Biochemist: The target is nucleoid-associated protein A1C_06705 from Rickettsia akari.

Its sequence is: MVNFNQFLKQAQSMQKKMQEAQEQMANARYTGKAGGGLVEIIITGKGEVAKISIDESLLKSEEKEMLEDLIKVAFNDAKQKCDEDSQNSLSGALNGMSLPPGFKMPF

The starting minibinder, 87 residues long, is: MTVEEAIALLEDVLKNRAGELTPSNLRFFKILKRFLKNLGQNPNIDAGRLIIRYGLKHKKTLLPENAEVMQKAVDVLEEKVAEKEAQ

Modelled complex:
């Protein structure tokens, strides 16, 4: 059984670990690729686009629709990797924590 | 047909039949070849579906022999996409 003081310390420890995980995520980079590397997009853990790389073969007016489609796929690929890593980092930060009865996660 | 065999057919068209291709066809044959060469590096299923769709569109403007090569390469890609979806 966890008393009130132990509950506060565990809640503060969890909040600190979560903040540290969020800060580490903000510096992370995730590469999404489409078309065998024809389009590459790198995003940060903050969701900022750090780099867009487009093969010159796609820089013709005839390829506009295909380029737009590949950009969407590359961005969503990067976002999926970011989302997966965010879930793993949160799980790792929470691993081994002892939560008091009735405690609800803040998210 | 293997992925390597499809690549060889595409290379044959690019080397020996480029004059039969519009500029857009030519660019797409190069794109499809590159995509197939990189297929083993965790291919994106959605990217594969896009390449298949555009392959079938290009097929409509190709001379019959080149359209046959396009169809064979698309079929190989369709098979690989289906295998990945089943995992």

What is the site like?

Structural biologist: The target offers hydrophobic L38, M66, L70 and V73, a glycine loop at G35 to G37, and acidic D55, E62, E63, E65 and D69. The binder meets them with helices 2 and 3. All structures and outcomes here are predictions, with no measured affinities behind them.

Biochemist: What comes of swapping the binder's R to F at position 34 and Y to G at position 54?

Structural biologist: That variant scores below the start, which remains the working design. On helix 2, F34 touches more target residues than R34 but loses the salt bridge to target D55. On helix 3, glycine gives up tyrosine's packing and hydrogen bonds around target E65, M66 and D69. The binder also sits differently.

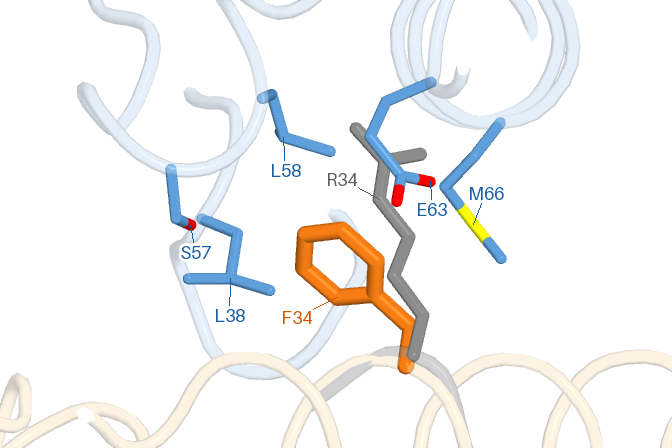
R to F at position 34, with the old binder overlaid on the new pose, shows the old side chain gray, the new orange, and target L38, S57, L58, E63 and M66 blue. Each close-up shows one of several predicted models, with close polar atoms joined by dashes; the text counts only contacts that most of the models share.

Biochemist: How about S to Y at position 24 and N to Y at position 38?

Structural biologist: The pair is predicted to weaken binding. These helix 2 residues trade hydrogen bonds, to target E63 and the G36 backbone, for packing against target E62 and G36. Nearby, binder R27 loses its salt bridge to target E62. The rings may not repay those polar losses.

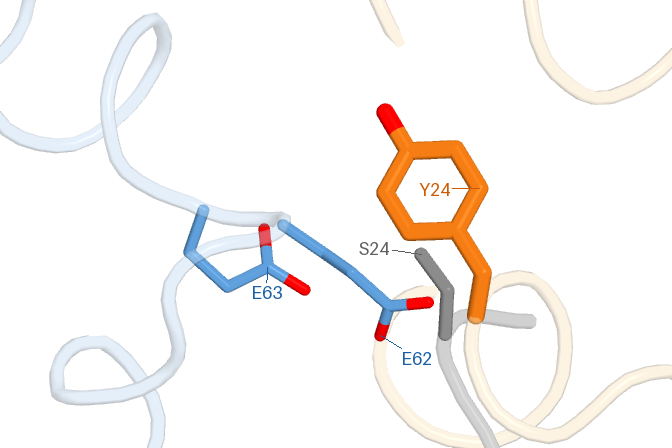
S to Y at position 24 appears with target E62 and E63.

Biochemist: And L to R at position 50 with I to E at position 51?

Structural biologist: This is a far poorer predicted binder. On helix 3, L50 originally rests against target D69 and L70, while I51 grazes target M66. The variant cannot be placed reliably, perhaps because burying charges beside hydrophobic residues is costly.

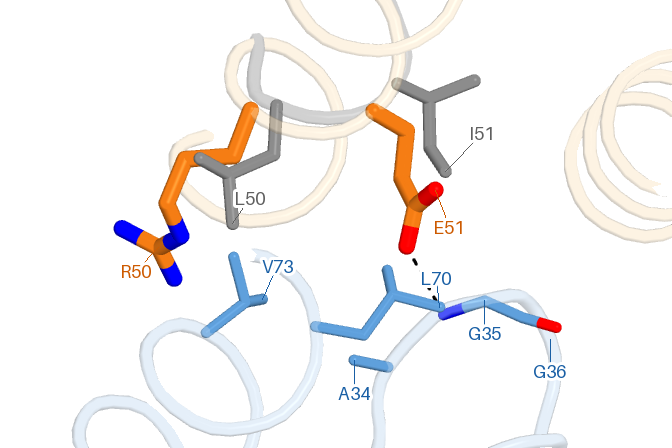
L to R at position 50 and I to E at position 51 are overlaid in the new pose, with target A34, G35, G36, L70 and V73.

Biochemist: What about R to Y at position 34 and Y to K at position 54?

Structural biologist: It scores far below the working design, with no dependable binding geometry. Tyrosine cannot replace arginine's salt bridge to target D55, and lysine lacks the ring that lies against target E65 and M66. Positive charge at binder position 54 apparently does not compensate.

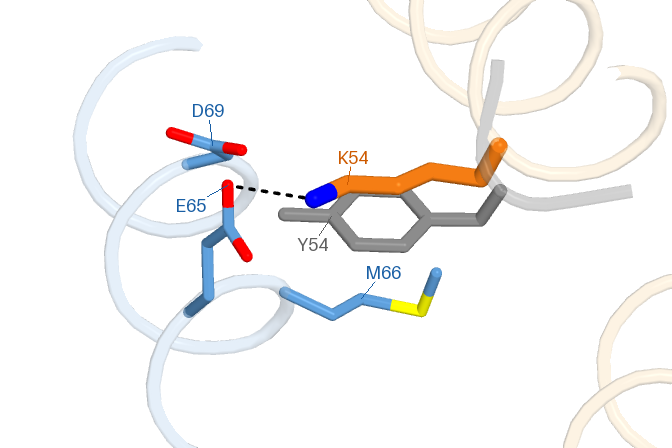
Y to K at position 54 is shown with target E65, M66 and D69.

Biochemist: Take R to K at position 17 and L to V at position 50.

Structural biologist: This is a better predicted binder and becomes the working design. Position 17, on helix 1, has no consistent target contact either way. V50 keeps leucine's contacts with target D69 and L70, and binder R27 gains target S57. The smaller hydrophobe may let the helices settle, but neither swap is isolated.

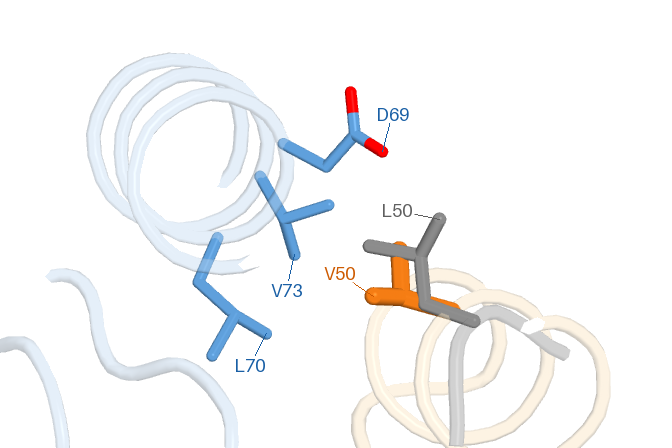
L to V at position 50 is drawn with target D69, L70 and V73.

Biochemist: What do N to V at position 42 and A to F at position 47 do?

Structural biologist: They are predicted to be harmless, scoring about level, and are not kept. Loop position 42 loses a marginal contact with target K33. On helix 3, F47 reaches beyond target A34 to K33, V73, A74 and D77, but binder N44 loses its hydrogen bond to the target K33 backbone. Gains and losses may cancel.

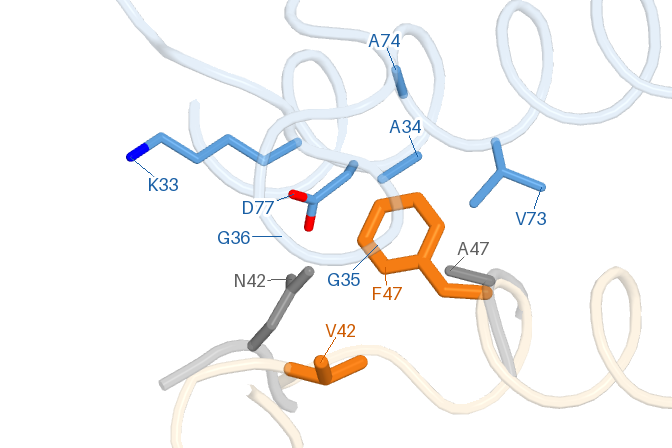
A to F at position 47 and N to V at position 42 appear with target K33, A34, G35, G36, V73, A74 and D77.

Biochemist: Consider I to F at position 31, N to S at position 38 and N to P at position 44.

Structural biologist: Together they are predicted to strengthen binding, and all carry forward. On helix 2, F31 retains target L38 and M66 and adds S57 and L58, plausibly filling that patch better. In the loop, P44 exchanges the hydrogen bond to target K33 for packing on V73 and D77. Binder position 38 only skims target G36, before and after, while binder R34 gains a hydrogen bond to that glycine's backbone. The credit belongs to the set.

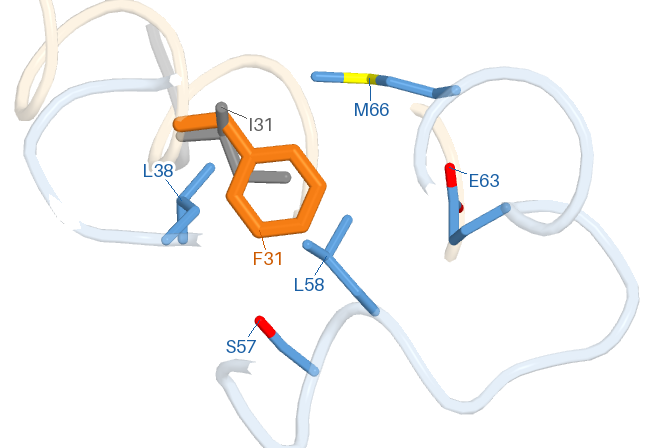
I to F at position 31 is shown with target L38, S57, L58, E63 and M66.

Biochemist: What about S to K at position 24, F to S at position 31 and P to K at position 44?

Structural biologist: That set is predicted to be very harmful. It replaces the serine bonded to target E63, the ring against target L38 and M66, and the proline against target V73. Lost hydrophobic packing is a likely cause, although the new placement is too uncertain to interpret.

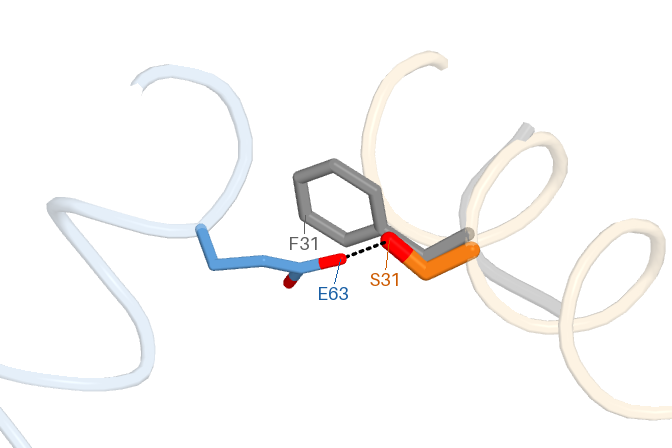
F to S at position 31 is overlaid in the new pose, with target E63.

Biochemist: And R to K at position 53, Y to D at position 54 and E to K at position 78?

Structural biologist: The variant scores far below the working design. D54 still touches target M66 but loses tyrosine's hydrogen bonds and puts negative charge beside target D69, making it the main suspect. Its neighbour K53 keeps the salt bridge to target D69 and adds E65. Position 78, on helix 4, stays off the interface.

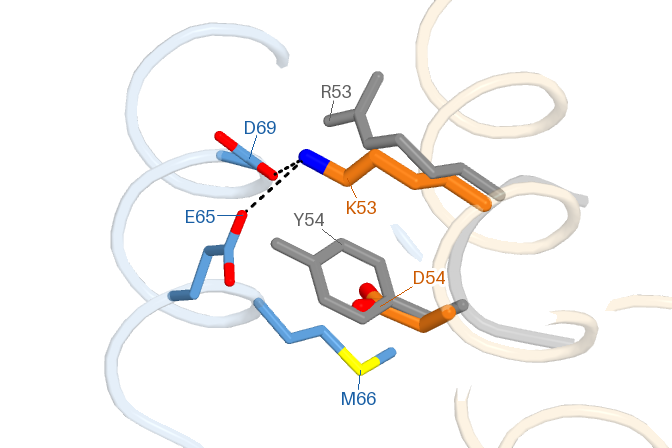
Y to D at position 54 and R to K at position 53 appear with target E65, M66 and D69.

Biochemist: How do R to M at position 34 and D to L at position 46 fare?

Structural biologist: They are predicted to weaken binding greatly, leaving no trustworthy arrangement. Methionine cannot reproduce arginine's salt bridge to target D55 or its hydrogen bonds to the G36 and G37 backbone. D46, on helix 3, lies against target V73, so its replacement may also matter.

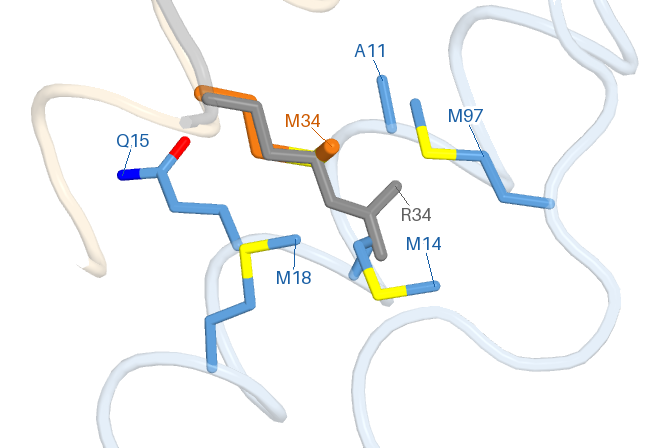
R to M at position 34 is overlaid in the new pose, with target A11, M14, Q15, M18 and M97.

Biochemist: What of S to K at position 24 with R to H at position 27?

Structural biologist: This is a much poorer predicted binder. K24 hydrogen-bonds to the target E62 backbone instead of E63. On the same helix, H27 keeps only target K60, losing S57 and the salt bridges to E62 and E63. Histidine is probably too short and too weakly charged for that acidic loop.

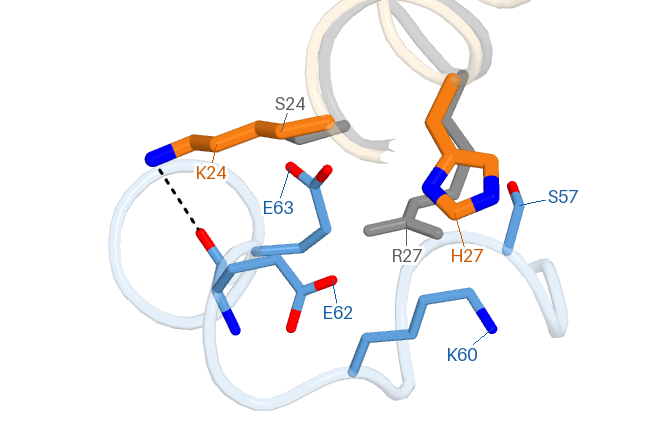
R to H at position 27 and S to K at position 24 are drawn with target S57, K60, E62 and E63.

Biochemist: And I to F at position 51 with R to K at position 53?

Structural biologist: The pair is predicted to be helpful and joins the working design. Where isoleucine hardly reaches target M66, F51 packs against both M66 and G35. K53 preserves the salt bridge to target D69, which binder Y54 now also leans on. Added packing seems the likelier explanation, though the swaps come together.

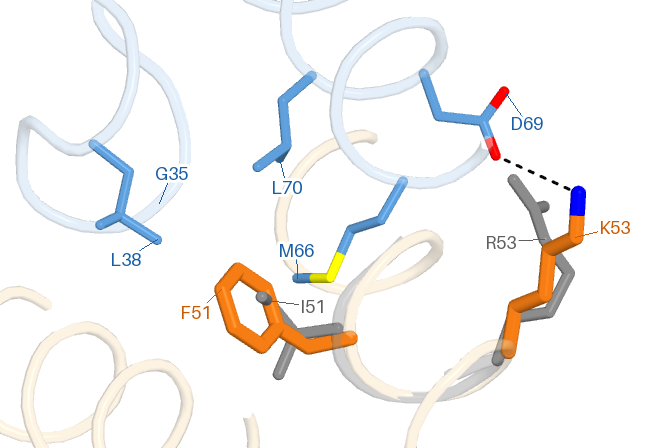
I to F at position 51 and R to K at position 53 appear with target G35, L38, M66, D69 and L70.

Biochemist: What happens with K to R at position 17 and F to Y at position 31?

Structural biologist: The variant scores about level with the working design, which stays. Position 17 still has no consistent contact. Y31 keeps the ring's packing and adds hydrogen bonds to target S57, which may only repay the cost of taking its hydroxyl out of water.

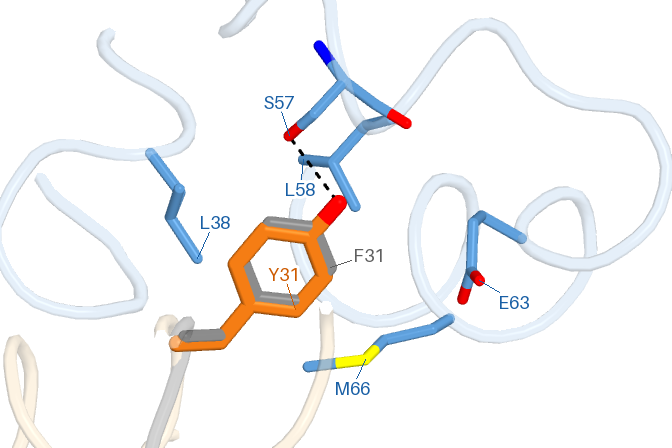
F to Y at position 31 is shown with target L38, S57, L58, E63 and M66.

Biochemist: How about L to I at position 26, F to W at position 51 and Y to T at position 54?

Structural biologist: These are predicted to weaken binding sharply. Position 26, on helix 2, remains off the interface, and W51 adds target L38 to its contacts. T54, however, keeps only target M66 and loses tyrosine's hydrogen bonds. That loss probably dominates, though tryptophan's bulk may contribute.

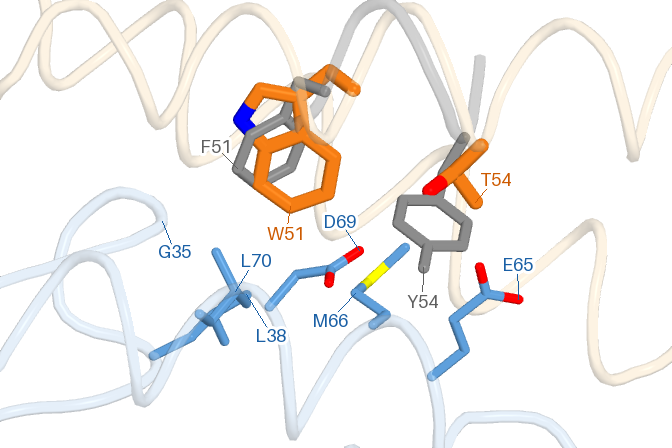
F to W at position 51 and Y to T at position 54 appear with target G35, L38, E65, M66, D69 and L70.

Biochemist: Which design is best overall?

Structural biologist: The one carrying K17, F31, S38, P44, V50, F51 and K53. It scores far above the start, with a confidently predicted interface.

Its sequence is: MTVEEAIALLEDVLKNKAGELTPSNLRFFKFLKRFLKSLGQNPPIDAGRVFIKYGLKHKKTLLPENAEVMQKAVDVLEEKVAEKEAQ

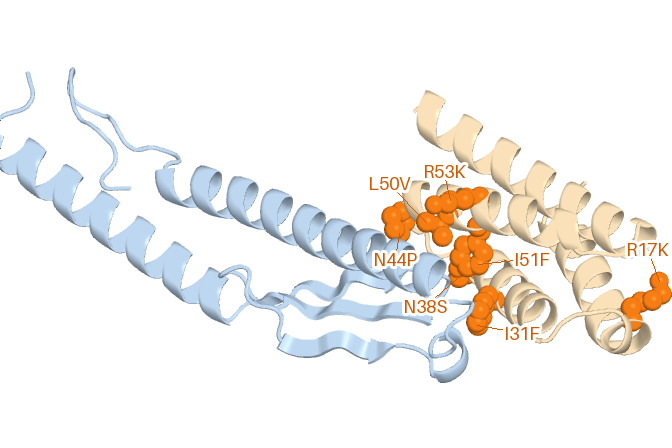
The whole complex shows the target pale blue, the binder pale orange, and side chains differing from the start as orange spheres.

Biochemist: So what does this target want from a binder?

Structural biologist: The predictions favor aromatic binder residues around target L38, M66 and the glycine loop: F28, F or Y at 31, F35 and F51. Compact V50 and P44 suit the surface at target L70 and V73. Binder Y54 supplies both packing and hydrogen bonds, and every variant replacing it scores lower, though always alongside other swaps.

Around that core, they favor positive side chains facing the target's acids: R27 for target E62 and E63, R34 for target D55, K or R at 53 for target D69, and K57 for target E65. Small, polar S24 adds a hydrogen bond to target E63. They argue against charging the hydrophobic core, shrinking its rings, removing the arginines at 27 and 34, or placing an acid beside target D69.